# Substitutions in a minibinder against a Holospora obtusa nuclease

The target, an HNH/ENDO VII superfamily nuclease with a conserved AHH motif, or possibly one domain of it: MFNKKRAPKPQEHEQIAQYFQEYKDQKFLVGTYKDLKKIGEARNEKFQHLKGGINGKAEFTVRHHVGTQANNRHFIAHDIHPDAGVSILIPKIWHESFVHTANKYKFNNLREALFWSIRDLRNCALRIPDSTLQNEVRQDLNTALLEVIRLNKVHFSEYLQKNLTK

The starting binder, 68 residues long: MFDDDDDDDDDEILRDMKDMFEDMKRMLKSRAKNNGGNPKRNKELLSDLVDFFREFRADFLARKRRRR

Computed backbone of the complex, before any changes:
Amino acid sequence: MFNKKRAPKPQEHEQIAQYFQEYKDQKFLVGTYKDLKKIGEARNEKFQHLKGGINGKAEFTVRHHVGTQANNRHFIAHDIHPDAGVSILIPKIWHESFVHTANKYKFNNLREALFWSIRDLRNCALRIPDSTLQNEVRQDLNTALLEVIRLNKVHFSEYLQKNLTK
Amino acid sequence: MFDDDDDDDDDEILRDMKDMFEDMKRMLKSRAKNNGGNPKRNKELLSDLVDFFREFRADFLARKRRRR
């Protein structure tokens, strides 16, 4: 891993552990951004009621686009509505701090964007300090990432193989 | 050298790609062994995984050459 300017705080590690313990049988759900909306809202409501959230009103789960991203889609996927993008439910702390594609890497196609998104997610799991939890999360994440790859092939195959003019 | 940090970052990225591929391949083999999963589906998933990382590596290396 490179460009690691910020380590997660102890409180952030505890929140991540609480989230994955609450959803240990479904740590990662994959689908379109639209299809995950209600499920994500239900997780946030349940997690708040269980006092898993330190912020009370803050979201603990977000829908994270994997491949198609709003900030980069004007070259790769500008004609794909964000609701159709393949997404994964992850802890909000991952999404806000640790899963953003660096400007250093320019994408020529959806395959490259997908790789960088997958790399960022796997790096988040590697930051989990408890080795038992880290191994469980990494295994479940890999299963989810296979589904992410499959759904991108099913829905966006032309974008995966396209040689972009730019 | 114009930027030694860029060369190290590229090597790290290629290493991360290899590590991701190996991890996910091990997981697919473990699923096939432990849960008696559908052998045809598991073979298709492995093929999808291989194709994805092979194409990514090719694209990344071609882009790296153009940057030089």
């Amino acid at each position: 891993m490179f460009n690691k300017k910020r380590a997660p705080k102890p409180q952030e590690h505890e929140q991540i552990a609480q989230y994955f313990q609450e959803y240990k049988d479904q740590k990662f759900l994959v689908g379109t951004y639209k299809d995950l909306k209600k499920i994500g809202e239900a997780r946030n409501e349940k997690f708040q009621h269980l006092k898993g959230g330190i912020n009370g009103k803050a979201e603990f789960t977000v829908r994270h686009h994997v491949g198609t991203q709003a900030n980069n889609r004007h070259f790769i996927a500008h004609d794909i509505h964000p609701d159709a993008g393949v997404s994964i439910l992850i802890p909000k702390i991952w999404h806000e701090s640790f899963v953003h594609t660096a400007n250093k890497y320019k994408f020529n196609n959806l395959r490259e964007a997908l790789f960088w998104s997958i790399r960022d997610l796997r790096n988040c799991a590697l930051r989990i300090p408890d080795s038992t939890l880290q191994n469980e999360v990494r295994q479940d994440l890999n299963t989810a990432l296979l589904e992410v790859i499959r759904l991108n092939k099913v829905h966006f195959s032309e974008y995966l193989q396209k040689n972009l003019t730019k | 050298m114009f930027d030694d940090d860029d060369d190290d970052d590229d090597d790290e990225i290629l290493r991360d790609m290899k590590d991701m591929f190996e991890d996910m391949k091990r997981m697919l083999k473990s699923r096939a062994k432990n849960n008696g999963g559908n052998p045809k589906r598991n073979k298709e998933l492995l093929s999808d995984l291989v194709d994805f990382f092979r194409e990514f590596r090719a694209d990344f290396l071609a882009r790296k050459r153009r940057r030089r």

The site is mostly helical. The target offers a hydrophobic strip, including F115, W116, I118 and L146, bordered by positively charged R111, R119, R122, R150 and K153, with N108 and N109 in an adjoining loop. The binder lays two helices against it.

All structures here are modeled, so read every binding effect as a prediction rather than a measurement. Each candidate is built on the best design so far and compared with it.

## E12L/M17L

With E12L/M17L, affinity for the target will probably stay about the same. In the binder's first helix, E12 only grazes target R119, and L12 makes no lasting contact. L17 rests on target F115 just as M17 does. The pair is not kept.

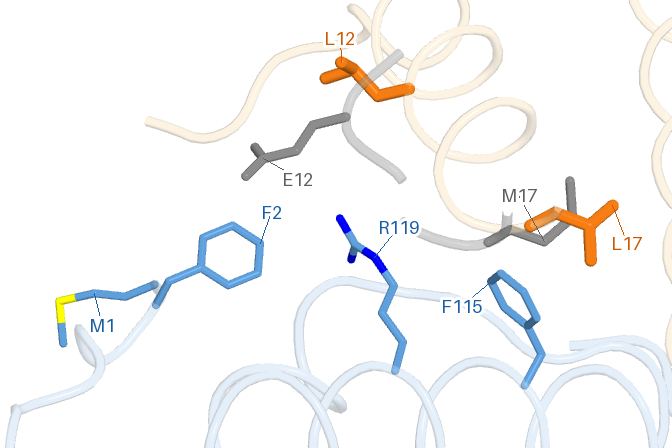
E12L/M17L with target M1, F2, F115 and R119, showing old side chains in gray, new ones in orange and target residues in blue. Throughout, dashed lines are the polar contacts of just the one model drawn; the text goes by what most predictions agree on, which may be fewer bonds.

## L45F/D59E

L45F/D59E weakens predicted affinity. Both positions lie in the second helix, where L45 brushes target R150 and D59 hydrogen-bonds to target N109. The candidate has no reliable pose, so we cannot tell whether the bulkier ring or the longer acid is responsible. Both are dropped.

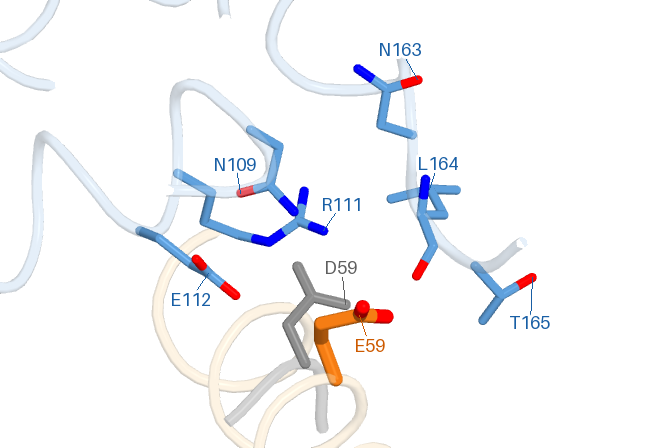
D59E with target N109, R111, E112 and N163 to T165.

## D59Q

Grafting D59Q onto the best design so far greatly loosens its predicted grip. Binder D59 sits near another acid, target E112, so a neutral amide might seem a relief. Yet the model no longer places the binder with confidence, which suggests that the aspartate's charge or short reach matters. D59 stays.

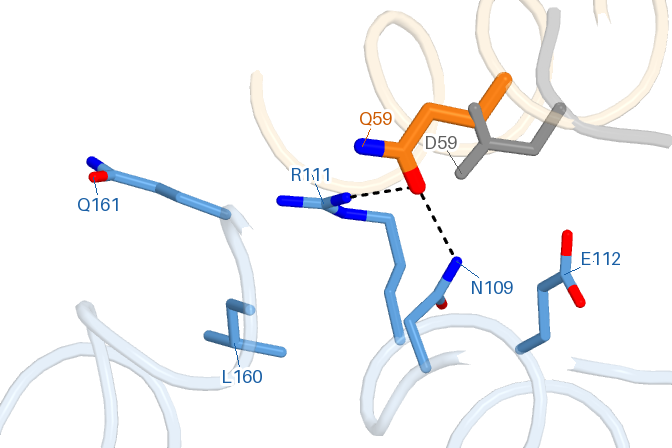
D59Q with target N109, R111, E112, L160 and Q161.

## D59N

D59N renders the binder far less sticky in the model. Asparagine keeps nearly the shape of aspartate without its charge, and again no dependable pose emerges. Size alone therefore seems insufficient beside target N109, and the negative charge probably counts. D59 is retained.

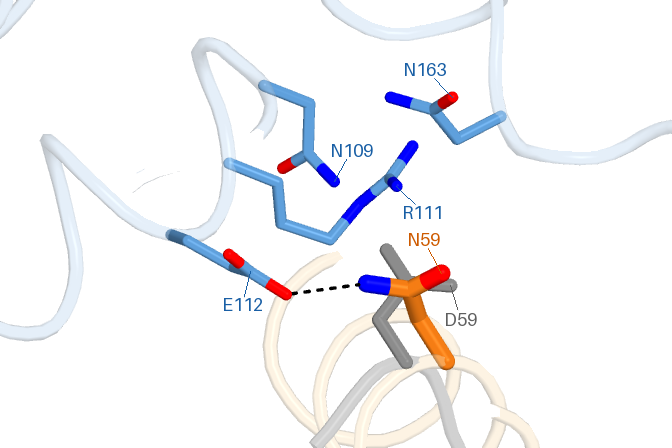
D59N with target N109, R111, E112 and N163.

## R41N

R41N is expected to weaken the complex. In the second helix, R41 lies near the like charge of target R150, while N41 has no persistent target contact. Removing an apparent repulsion ought to help, so these contacts do not explain the result. The arginine stays.

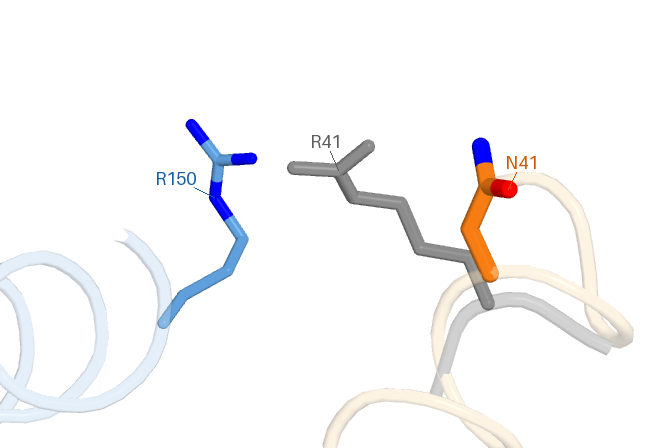
R41N with target R150.

## D6E/R63E

With D6E/R63E, affinity will probably fall. Neither acid at binder position 6 holds a target contact. R63, late in the second helix, hydrogen-bonds to target N108 and the K106 backbone and forms a salt bridge with target E112. E63 merely skims N108. Losing that network is the likelier cause, though the substitutions are not tested apart. Neither is kept.

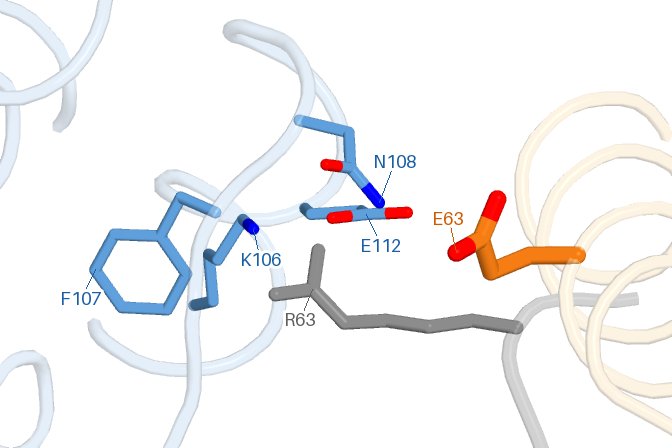
R63E with target K106, F107, N108 and E112.

## F53W

F53W sharply weakens predicted affinity. In the second helix, F53 packs against target F115, whereas the tryptophan version has no trustworthy pose. The larger double ring may not fit between the binder's helices and the target. F53 remains.

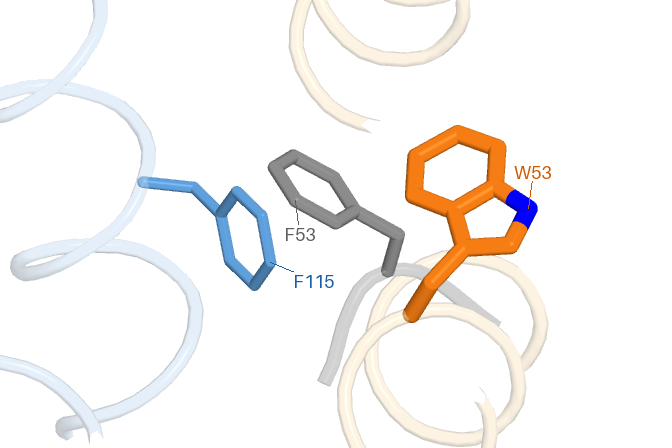
F53W with target F115.

## M17S

Adding M17S improves the binder's predicted grip. Serine still touches target F115 from the first helix, while binder D48 stops packing against target K153. No added contact explains the gain, but a smaller side chain may let the helix settle more comfortably. This becomes the best design so far.

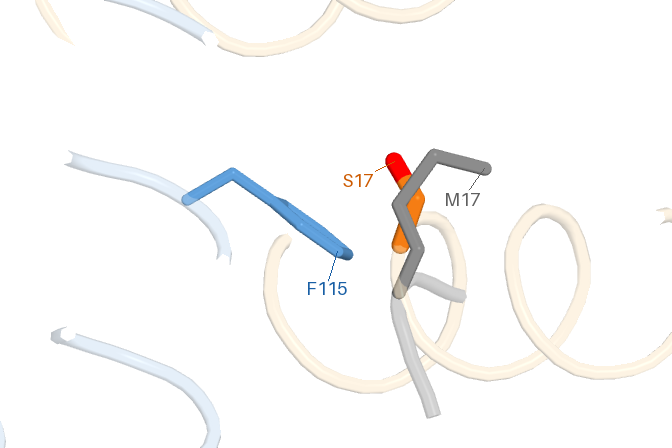
M17S with target F115.

## D16E/M20Q

D16E/M20Q makes the binder stickier in the model. The longer E16 keeps the salt bridge to target R119 and also packs against it. M20 touches target F115, I118, R119 and R122, while Q20 touches only R119, a charged neighbor that may suit a polar amide.

Further along the first helix, M24 leaves target L146, gaining contact with target R122 and a backbone hydrogen bond to target N142. Binder M27 trades target T143 for R138. The helix seems to reseat itself, and neither substitution can take sole credit. Both are carried forward with M17S.

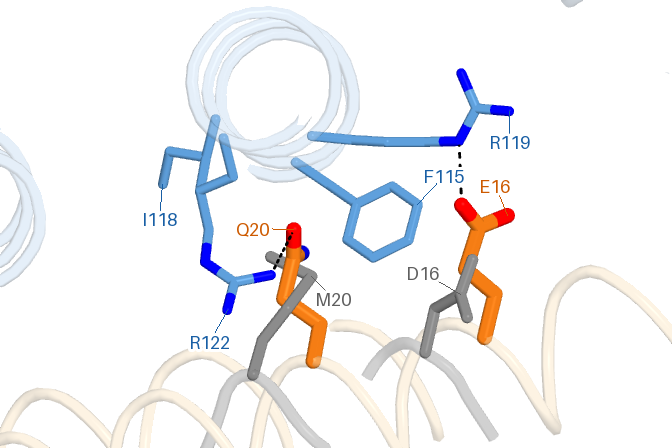
D16E/M20Q with target F115, I118, R119 and R122.

## D5P/D48A

D5P/D48A is expected to weaken the complex considerably. Position 5, in the binder's opening loop, holds no target contact before or after. In the second helix, D48 forms a salt bridge with target K153, but A48 only grazes target I149 and K153. Binder M24 also loses its hold on target R122 and its hydrogen bond to N142. The missing salt bridge is a plausible cause, and the pair is discarded.

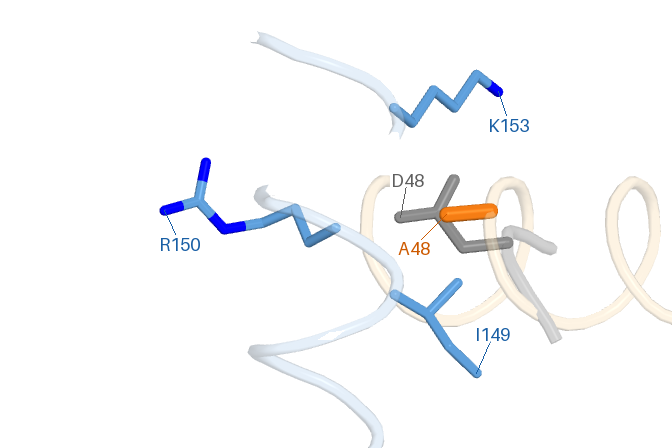
D48A with target I149, R150 and K153.

## D8M/S17I

With D8M/S17I, affinity will probably drop steeply. In the first helix, M8 reaches target W116 and R119, where D8 has no stable contact, and I17 touches target F115 as serine does. But binder I13 loses target Y105, and M24 loses the same contacts with target R122 and N142. Either added hydrophobic group could be shifting the helix. Neither is kept.

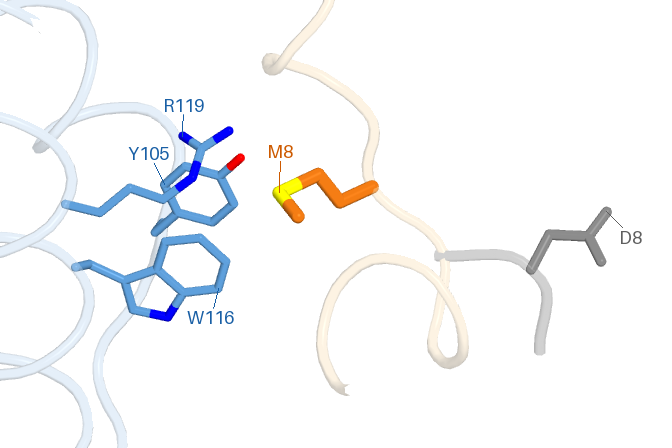
D8M with target Y105, W116 and R119, the old binder overlaid on the new pose.

## D3K

D3K greatly weakens predicted affinity. Neither side chain in this loop position holds a target contact, so there is no direct explanation. Farther away, binder M24 and M27 lose backbone hydrogen bonds to target N142 and Q139, respectively. Reversing a charge might reduce attraction to this positive site. D3 stays.

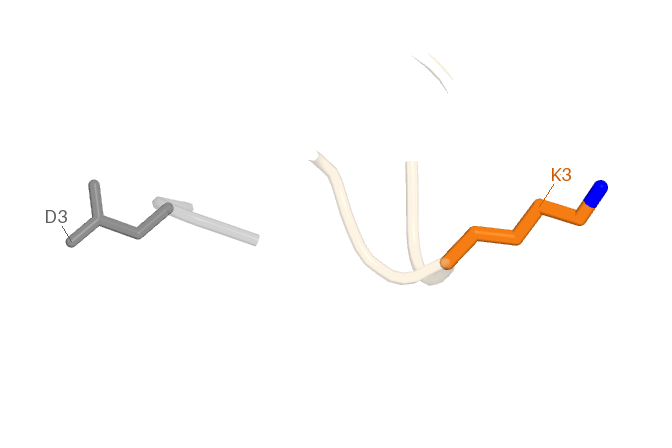
D3K with the old binder overlaid on the new pose and no target residue near enough to draw.

## D19E

Grafting D19E onto the best design so far leaves its predicted grip essentially unchanged. This first-helix position makes no lasting target contact with either acid, and the charge is preserved. The substitution is not adopted.

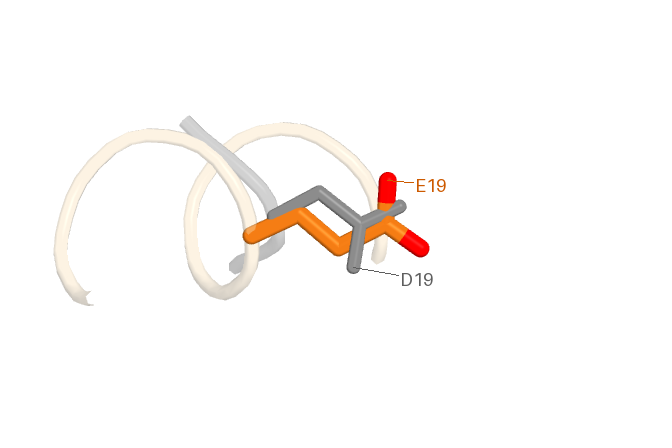
D19E, with no target residue near enough to draw.

## E55D

E55D renders the binder much less sticky in the model. From the second helix, E55 packs against target R111 and forms a salt bridge with it. D55 keeps the packing but loses the bridge, probably because it is one carbon shorter. The backbone hydrogen bonds to target N142 and Q139 disappear too. E55 is retained.

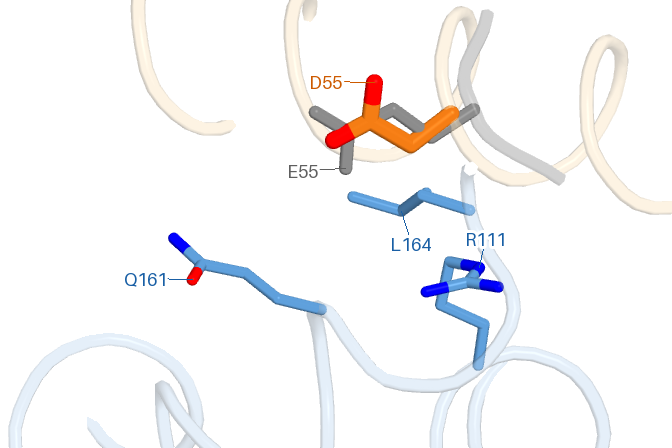
E55D with target R111, Q161 and L164.

## D5P

D5P alone is expected to leave the complex about as strong as before. The loop position still has no steady target contact, though binder L45 now packs against target R150. This points to D48A as the main problem in the earlier pair. The proline is not kept.

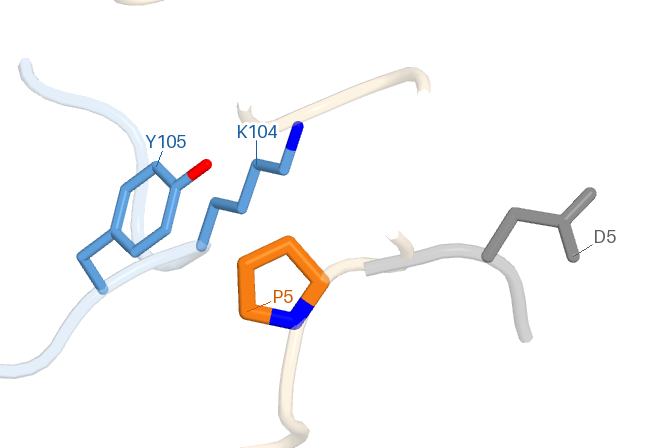
D5P with target K104 and Y105, the old binder overlaid on the new pose.

## D5P/M24L

With D5P/M24L, affinity will probably fall a long way. P5 again holds no contact. Binder M24 lies against target I118, R122 and N142, while L24 touches N142 and L146 and lacks the backbone hydrogen bond. Binder D23 also loses its salt bridge to target R138. Since D5P alone is neutral, branched leucine seems a poor replacement for flexible methionine. Both are dropped.

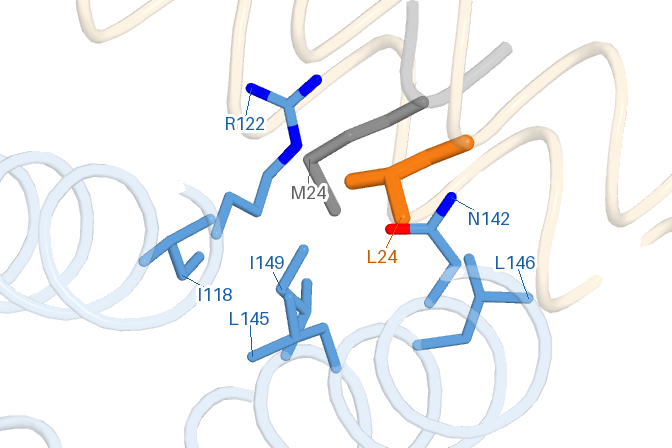
M24L with target I118, R122, N142, L145, L146 and I149.

## D5P/D59Q

D5P/D59Q strongly weakens predicted affinity. P5 remains without a contact. In the best design so far, D59 both hydrogen-bonds to target N109 and forms a salt bridge with target R111. Q59 hydrogen-bonds to both but cannot pair charges, and binder E55 loses its own bridge to R111. As with the earlier amides, the missing charge looks costly. The pair is not kept.

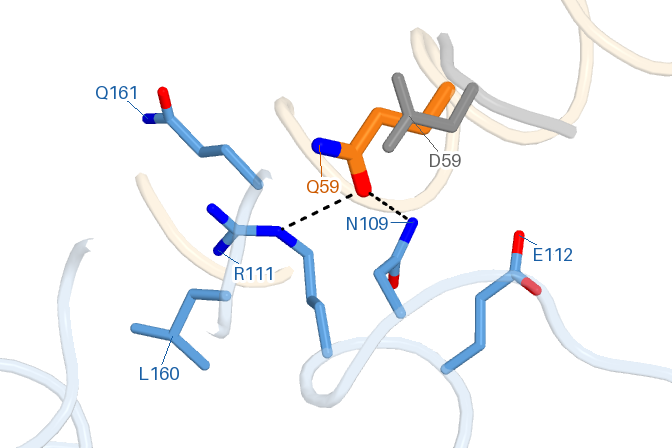
D59Q with target N109, R111, E112, L160 and Q161.

## The final design

The best design overall carries D16E/M17S/M20Q. It is predicted to bind far better than the starting binder, and its interface is modeled with confidence.

Its sequence: MFDDDDDDDDDEILRESKDQFEDMKRMLKSRAKNNGGNPKRNKELLSDLVDFFREFRADFLARKRRRR

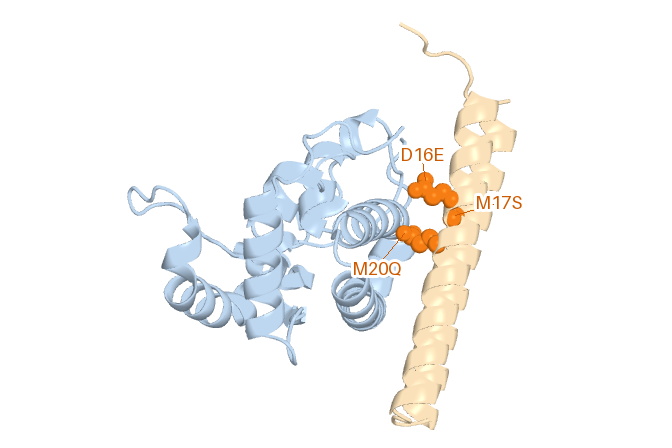
The final complex, with the target in pale blue, the binder in pale orange and side chains that differ from the start as orange spheres.

## What this target wants

The predictions favor a hydrophobic center. Binder F52, F53 and F56 gather around target F115, I13 meets target Y105 and W116, and L28, L45 and L49 cover target L146. Flexible methionine suits binder position 24, against target I118, R122 and N142. Nearby, the models prefer a small serine at 17, and glutamate at 16 together with glutamine at 20, both facing target R119.

Around that center, they favor matching charges with the right reach. Binder E55 and D59 pair with target R111, D48 and D51 with target K153, and D23 with target R122 and R138. Arginines answer the target's acids: binder R63 pairs with E112, and R41 with E147 in the final model, which may be why it is worth keeping.

The predictions argue against neutralizing binder D48 or D59, shortening E55, enlarging F53, putting leucine at 24, and probably reversing the charge at 63. Even away from the interface, lysine at position 3 fares badly, so a residue without contacts is not necessarily free to change.